Nanobody edits against a mycobacterial 10 kDa chaperonin

The starting design was a nanobody modelled against the 10 kDa chaperonin of Mycolicibacterium, resting on it mainly through the CDR2 and CDR3 loops. All structures and effects described here are computed predictions, and real binding may differ.

Target sequence: MTEQMLPLEPMGDYLLGEDRGNDNCPTSLVLPDEFKHPYLARVLAIGPKVQSEKLVKDVTVVFKEKAAVEVYVESKHYLLIREGDVIACLIR

Starting nanobody: QVQLVESGGGVVQTGDSLMLSCTVSGHIFSRYSVGWFRQTPRKQREFVAAIGSEPGVPIYGNSVKGRFTVSRDNAKNMVYLRMNSLKPEDTAVYFCAVREGGLLGRYIPEKYDYWGQGTQVTVSS

Structure prediction before any mutation:
Amino acid sequence: MTEQMLPLEPMGDYLLGEDRGNDNCPTSLVLPDEFKHPYLARVLAIGPKVQSEKLVKDVTVVFKEKAAVEVYVESKHYLLIREGDVIACLIR
Amino acid sequence: QVQLVESGGGVVQTGDSLMLSCTVSGHIFSRYSVGWFRQTPRKQREFVAAIGSEPGVPIYGNSVKGRFTVSRDNAKNMVYLRMNSLKPEDTAVYFCAVREGGLLGRYIPEKYDYWGQGTQVTVSS
């Protein structure tokens, strides 16, 4: 596991995530046709009001297309996603 | 009305470097993210690299990471793709494209509003 200092701390019920909806997306994910372009993020941190026990560091989440806030810090791309906008967690 | 023109393609040898340019006409350049894609005859269009509008954060496809560098010059309305250590597998028609918004969904061609006509890059073994 990579140990890193994150430049952001999510507040409230937000997750801080790393965008994974690229050419390295897990191939085992099968979604209904209405989700033809699933948005995936790896959880880097969770806010203090996140309640779900499934939302922990390193979990991959599926989220709503327009719900993520894109943040750029020190030339790196991060996502802020509310817990309520998470559609699914990938379970292994 | 936005027009994109790619240039700098050509025939090179394995291991060579090449720099592609994309000139973007119109008033929207500084507010758009720019993507580079490539296409071979037998495959779907492949995401190569993208650069955000502000800040201009670069992101790369895994097949080119470490070899290619994308940059932009907003004053000249230009985006560059510097390609080092070229391999025969990099042979393709290269396209630049622009989209509104950030880098989420950068690999999805349907999210891009305007496209160039493409420039051929051929890498001989």
């Amino acid at each position: 596991m990579t140990e890193q200092m994150l430049p952001l701390e999510p507040m409230g019920d937000y997750l801080l995530g790393e965008d994974r909806g690229n050419d390295n997306c897990p191939t085992s994910l099968v979604l209904p046709d209405e989700f033809k372009h699933p948005y995936l993020a790896r959880v880097l941190a969770i806010g203090p009001k996140v309640q779900s026990e499934k939302l922990v560091k390193d979990v991959t989440v599926v989220f709503k297309e327009k719900a993520a806030v894109e943040v750029y810090v020190e030339s790196k791309h991060y996502l802020l996603i509310r817990e309520g906008d998470v559609i699914a967690c990938l379970i292994r | 009305q936005v027009q994109l023109v790619e240039s700098g393609g050509g025939v090179v040898q394995t291991g060579d470097s090449l720099m592609l340019s994309c000139t973007v006409s119109g008033h929207i350049f500084s507010r758009y993210s720019v993507g580079w894609f490539r296409q071979t005859p037998r495959k779907q269009r492949e995401f190569v690299a993208a650069i955000g509008s502000e800040p201009g954060v670069p992101i790369y496809g895994n097949s080119v990471k470490g070899r290619f560098t994308v940059s932009r010059d907003n004053a000249k309305n230009m985006v560059y793709l510097r390609m080092n250590s070229l391999k025969p597998e990099d042979t393709a028609v290269y396209f630049c494209a622009v989209r509104e918004g950030g880098l989420l969904g950068r690999y999805i061609p349907e999210k891009y509003d305007y496209w160039g006509q493409g420039t051929q890059v051929t890498v001989s073994s």

Residues are numbered sequentially along each chain, not by an antibody scheme. In CDR3, L104 lay among target Y39, F63, E70 and L79, while L103 made backbone hydrogen bonds to target E70 and Y72. Binder R106 and K111 formed salt bridges with target D19 and E65, respectively. In CDR2, P55, V57 and I59 covered target Y72, S75 and H77. This design was the first baseline.

1. L104H and I108Q replaced the leucine beside target Y39 and F63 and an isoleucine touching target H37. Predicted affinity fell sharply. The variant could not be placed reliably, perhaps because polar side chains suited these aromatic surroundings poorly.

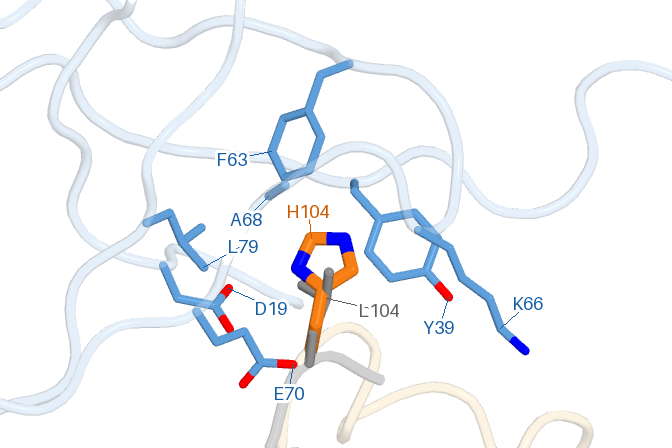
L104H near target Y39, F63 and L79, with the old side chain gray, the new one orange and target residues blue. Only one of the repeated predictions is pictured each time, with dashes for its possible hydrogen bonds; a bond that most other predictions lack is treated as absent in the text.

2. V57P altered a contact with target Y72 and S75, and L104W enlarged the leucine against target Y39 and F63. Predicted affinity was far lower, with no dependable binding arrangement. Tryptophan may have been too bulky, or proline may have distorted CDR2.

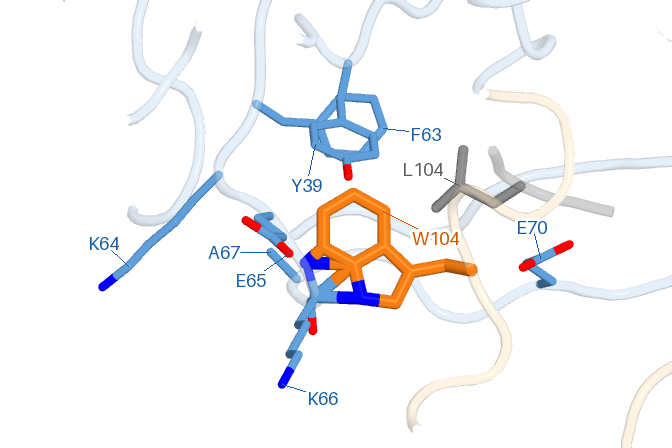
L104W near target Y39, F63 and E70.

3. I28T and S30T in CDR1, with G56A in CDR2, changed residues that had no stable target contact. Predicted affinity hardly moved, and the edits were dropped. The replacements also stayed clear of the target, which probably explained their neutrality.

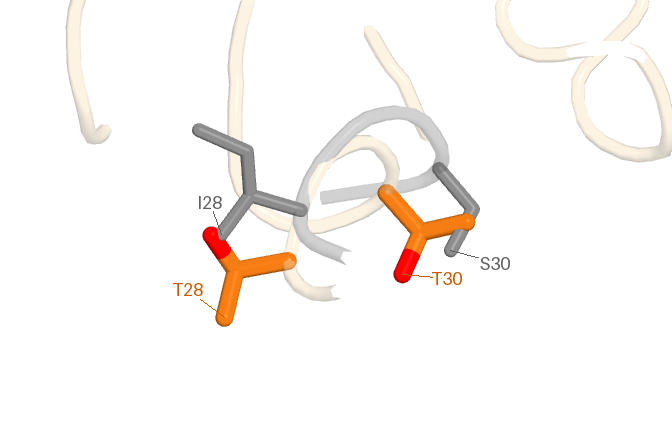
I28T and S30T, with no target residue close enough to draw.

4. G56P changed the same noncontacting glycine, and Y107W enlarged a ring lying on target G21 and N22. Predicted affinity rose, and this variant became the baseline. W107 additionally reached target Y39, while framework N62 shifted a hydrogen bond from target N24 to D23. The broader ring may have helped, as may loop stiffening by P56, which made no lasting contact.

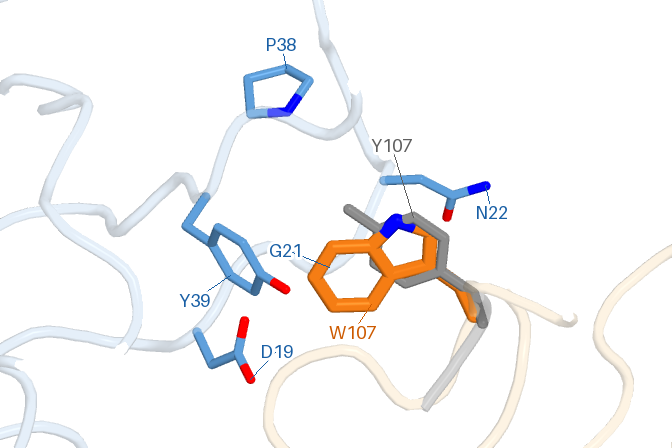
Y107W near target G21, N22 and Y39.

5. L104I, G105L and I108F changed the leucine on target Y39, F63 and E70, a glycine grazing target Y39, and the isoleucine on target H37. Predicted affinity fell steeply, and the binder's position became uncertain. Added bulk plausibly crowded the loop, though no single edit could be blamed.

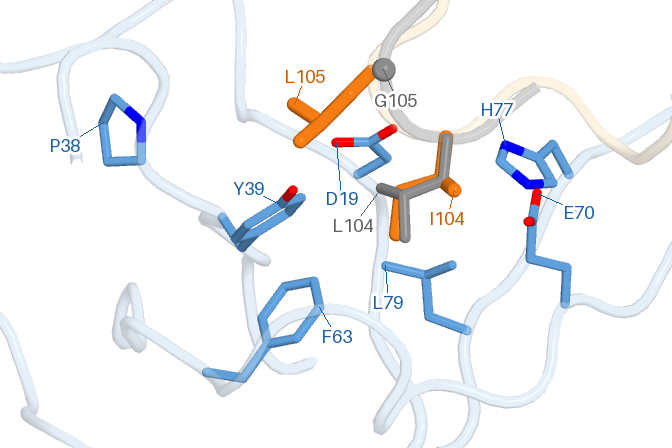
L104I and G105L near target Y39, F63 and E70.

6. G52Y replaced a glycine without regular contacts, and G102S one that brushed target E70 and Y72. Predicted affinity was higher, so both edits entered the baseline. Y52 lay against target Y72, and S102 hydrogen-bonded to target E70. These additions apparently outweighed several losses, including the backbone bond from binder L103 to target E70.

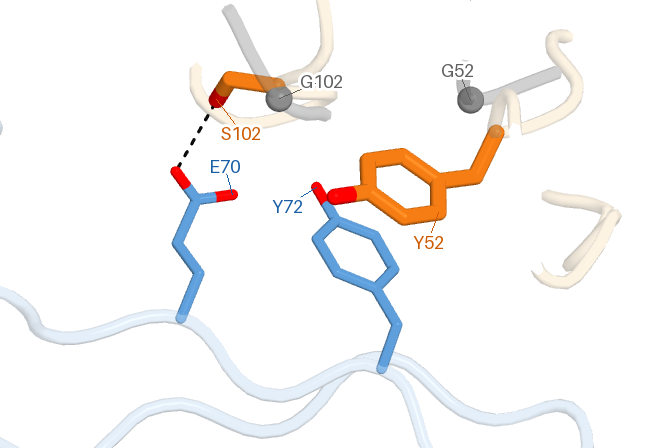
G102S and G52Y near target E70 and Y72.

7. I59G removed a side chain touching target H77, and L103I reshaped one resting on target Y72. Predicted affinity fell. I103 kept its backbone bond to target Y72 and reached H77, but G59 lost contact and binder V57 left target Y72. Thinner CDR2 packing was a likely cause.

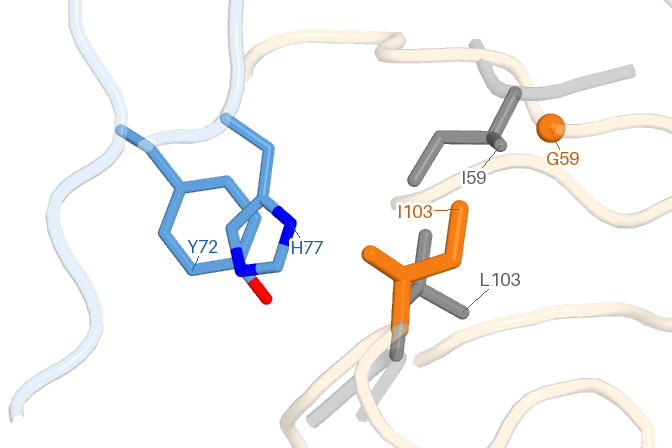
L103I and I59G near target Y72 and H77.

8. W107Q replaced the ring spanning target G21, N22 and Y39, and K111N the lysine paired with target E65. The variant had lower predicted affinity. Q107 retained only target G21, and N111 merely grazed target Y39. Losing the aromatic surface, the salt bridge or both probably mattered.

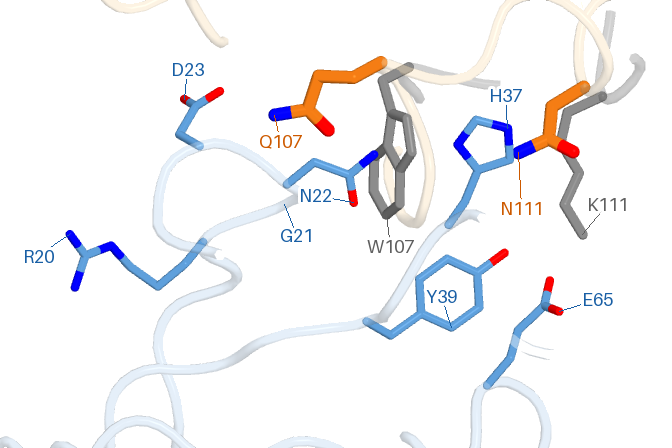
W107Q and K111N near target G21, N22, Y39 and E65.

9. R106K and K111R exchanged the basic residues paired with target D19 and E65. Predicted affinity was much lower. K106 still paired with target D19, but R111 left target E65 for Y39 and the H37 backbone, and other contacts shifted. Preserving charge was apparently insufficient when side-chain shape changed.

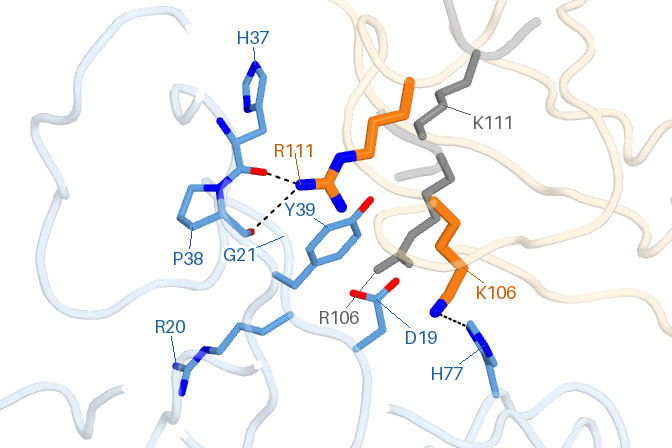
R106K and K111R near target D19, H37 and Y39.

10. P55V and V57N changed two residues on target Y72, while L104Y replaced the leucine among target Y39, F63, E65, E70 and L79. A large fall in predicted affinity followed, and no convincing complex emerged. Tyrosine may have overfilled the leucine's site, although the CDR2 edits could also have contributed.

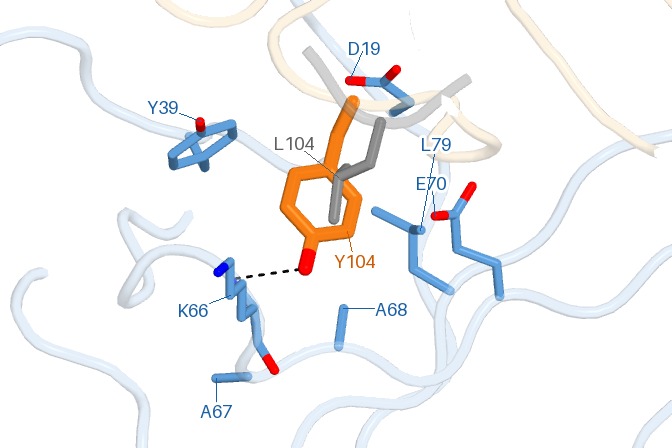
L104Y near target Y39, E70 and L79.

11. S102A removed the hydroxyl bonded to target E70, and R106Y replaced the arginine paired with target D19. Predicted affinity fell markedly. A102 only brushed target E70 and Y72, while Y106 rested on target D19 without a salt bridge. Either edit might have left an acidic group poorly partnered.

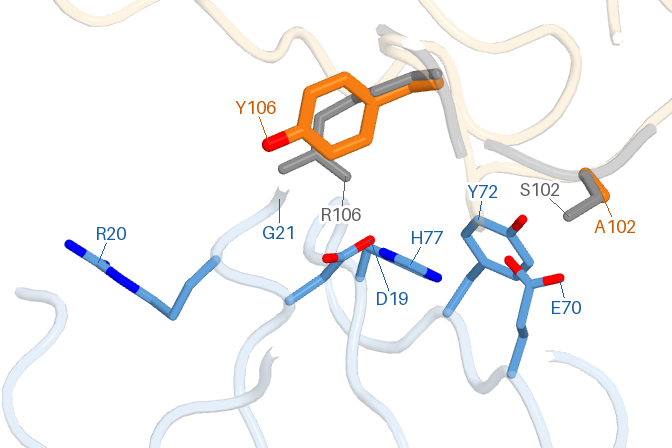
R106Y and S102A near target D19, E70 and Y72.

12. S102G and R106Y changed the same partners of target E70 and D19, alongside S30T away from the interface. Predicted affinity was about level, and the baseline stayed. Y106 touched target D19 and G21, and, as in variant 11, binder L103 regained its backbone bond to target E70. The contrast suggested that alanine had been the main liability, perhaps for lacking both glycine's flexibility and serine's hydrogen bond.

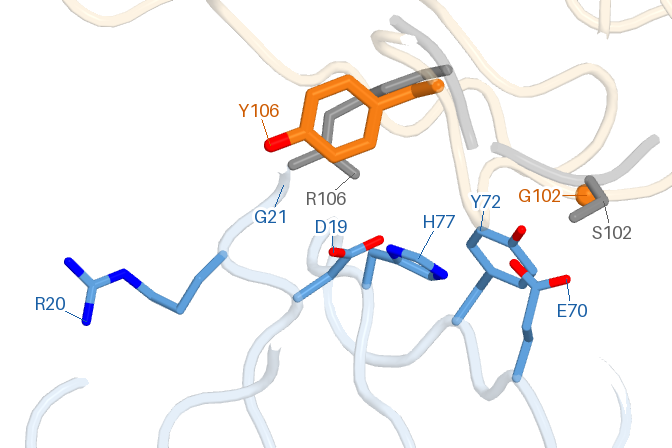
R106Y and S102G near target D19, G21 and E70.

13. Y52F, S102G and W107Y altered the ring on target Y72, the serine bonded to target E70, and the ring over target G21, N22 and Y39. Predicted affinity was essentially unchanged, and none was kept. F52 still met target Y72, Y107 traded target Y39 for a bond to the P38 backbone, and binder L103 again bonded to target E70. These exchanges may have balanced out.

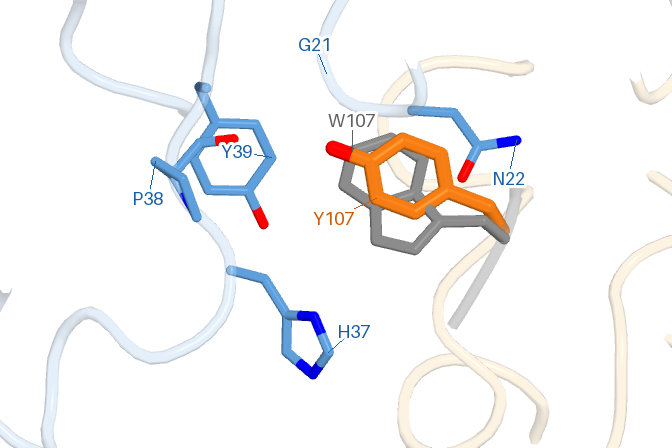
W107Y near target G21, N22, P38 and Y39.

14. L103I changed the leucine on target Y72, and G105F added a ring where glycine skimmed target Y39. Predicted affinity was far lower, and the binder had no trustworthy placement. Because I103 had remained seated in variant 7, bulk at position 105 was the likelier cause.

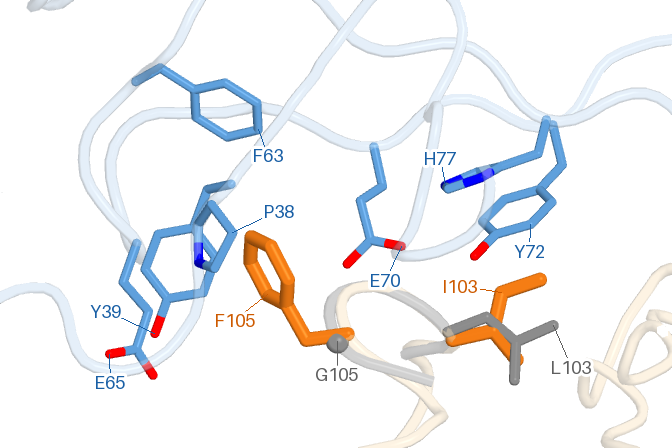
L103I and G105F near target Y39, Y72 and H77.

15. G105S gave the glycine beside target Y39 a small side chain, and I108G removed the one touching target H37. Predicted affinity fell heavily, leaving no reliable structure to inspect. Position 105 may have required glycine's size or backbone freedom, but losing isoleucine was another possible explanation.

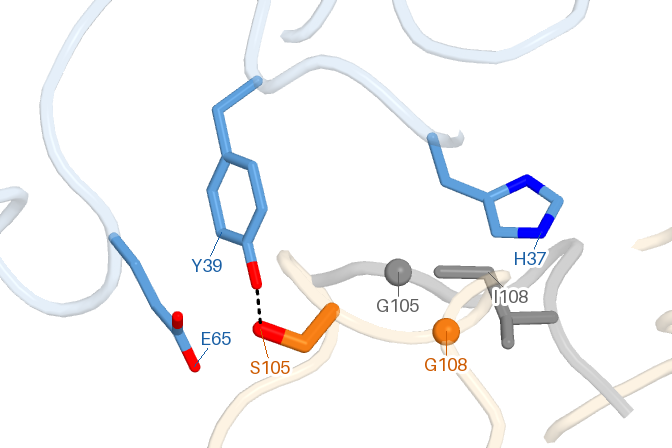
G105S and I108G near target H37, Y39 and E65.

16. L104K and I108S replaced the leucine beside target Y39, F63 and L79 and the isoleucine on target H37. Predicted affinity was again much lower, and the binding geometry was unresolved. Despite nearby target glutamates, the leucine's site probably favored a nonpolar occupant, though I108S confounded the comparison.

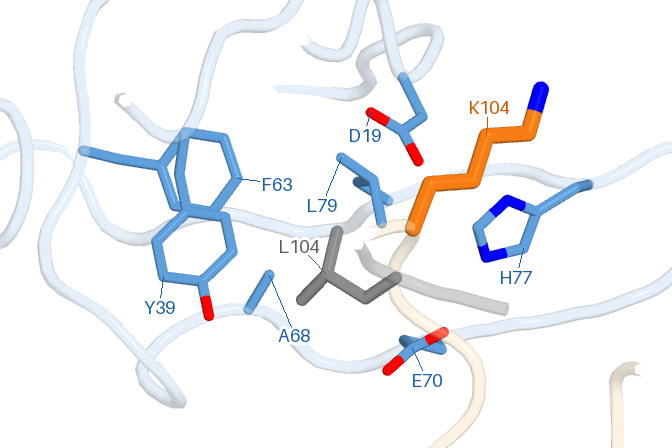
L104K near target Y39, F63, E70 and L79.

17. Y52L replaced the ring on target Y72, and R106A truncated the partner of target D19. Predicted affinity fell. L52 still touched target Y72, but A106 made no stable contact, and binder P55 and I59 lost packing. The missing salt bridge and looser CDR2 could both have contributed.

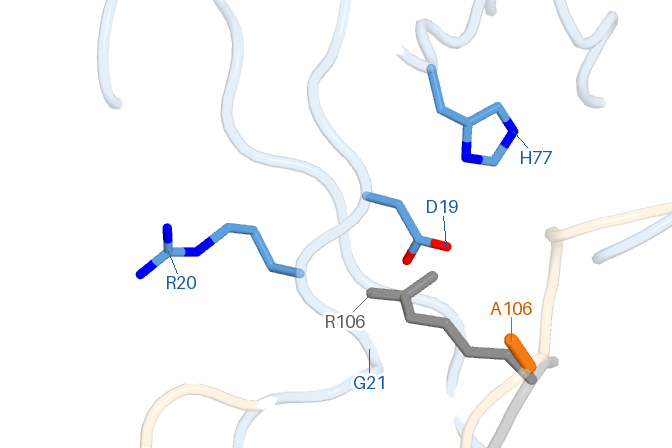
R106A near target D19, R20 and G21.

18. P58M changed a proline only just touching target S75, and R106S shortened the arginine paired with target D19. Predicted affinity was lower. Neither replacement held a contact. Together with variants 12 and 17, this suggested that position 106 needed enough length to reach target D19.

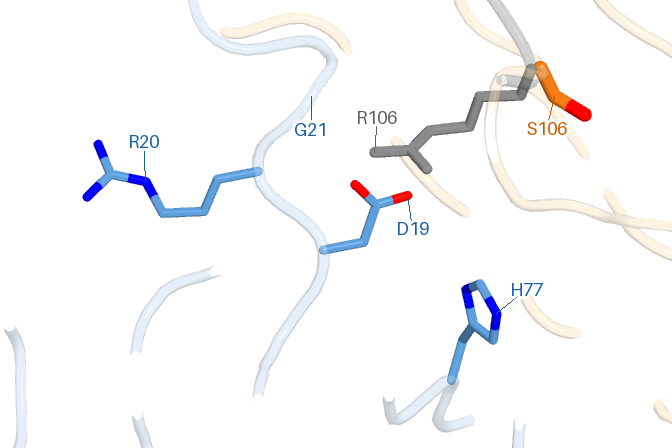
R106S near target D19, R20 and G21.

19. S102G removed the serine bonded to target E70, L104V shortened the leucine among target Y39, F63 and L79, and P109V replaced a noncontacting proline. Predicted affinity rose, making this the baseline. V104 kept target Y39, F63 and E70 but no longer reached E65 or L79. Both L103 and V104 made backbone bonds to target E70, and R106 added a bond to the target D19 backbone. The loop may have seated more closely, although no edit was tested alone.

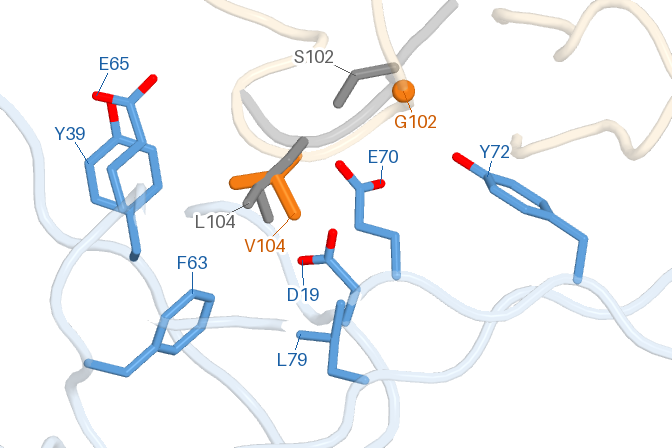
L104V and S102G near target Y39, F63, E70 and Y72.

Variant 19 was the best design overall, carrying G52Y, G56P, L104V, Y107W and P109V, with position 102 back at glycine. Its predicted affinity was far higher than that of the starting design, and its interface was modelled with moderate confidence.

Final nanobody: QVQLVESGGGVVQTGDSLMLSCTVSGHIFSRYSVGWFRQTPRKQREFVAAIYSEPPVPIYGNSVKGRFTVSRDNAKNMVYLRMNSLKPEDTAVYFCAVREGGLVGRWIVEKYDYWGQGTQVTVSS

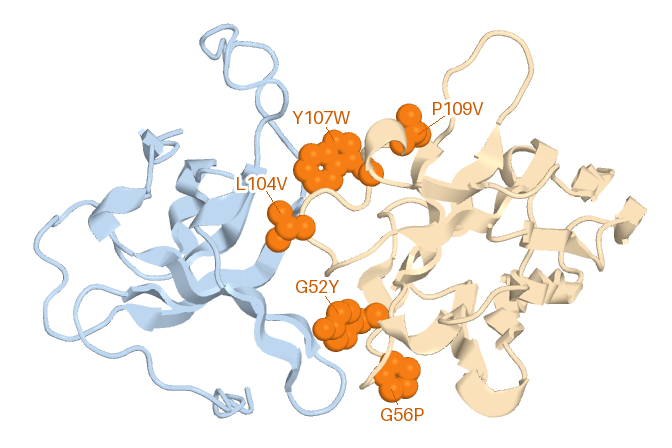
The final complex, with the target pale blue, the binder pale orange and side chains that differ from the start as orange spheres.

Against this target, the predictions favored a CDR3 whose backbone at 103 and 104 bonded to target E70 and Y72, with a compact nonpolar residue, valine or leucine, at 104 against target Y39 and F63. Around that core they favored glycine or serine at 102, glycine at 105, an aromatic ring at 107 over target G21 and N22, and isoleucine at 108 on target H37. Lysine at 111 suited target E65, and arginine at 106 suited target D19, although tyrosine was tolerated there in one combination. In CDR2, they favored an aromatic residue at 52 and nonpolar residues at 55, 57 and 59 near target Y72 and H77. Since edits always came in groups, the choices to avoid remained inferences: aromatic or charged residues at 104, any side chain at 105, alanine at 102, short residues at 106, and loss of the salt bridge at 111.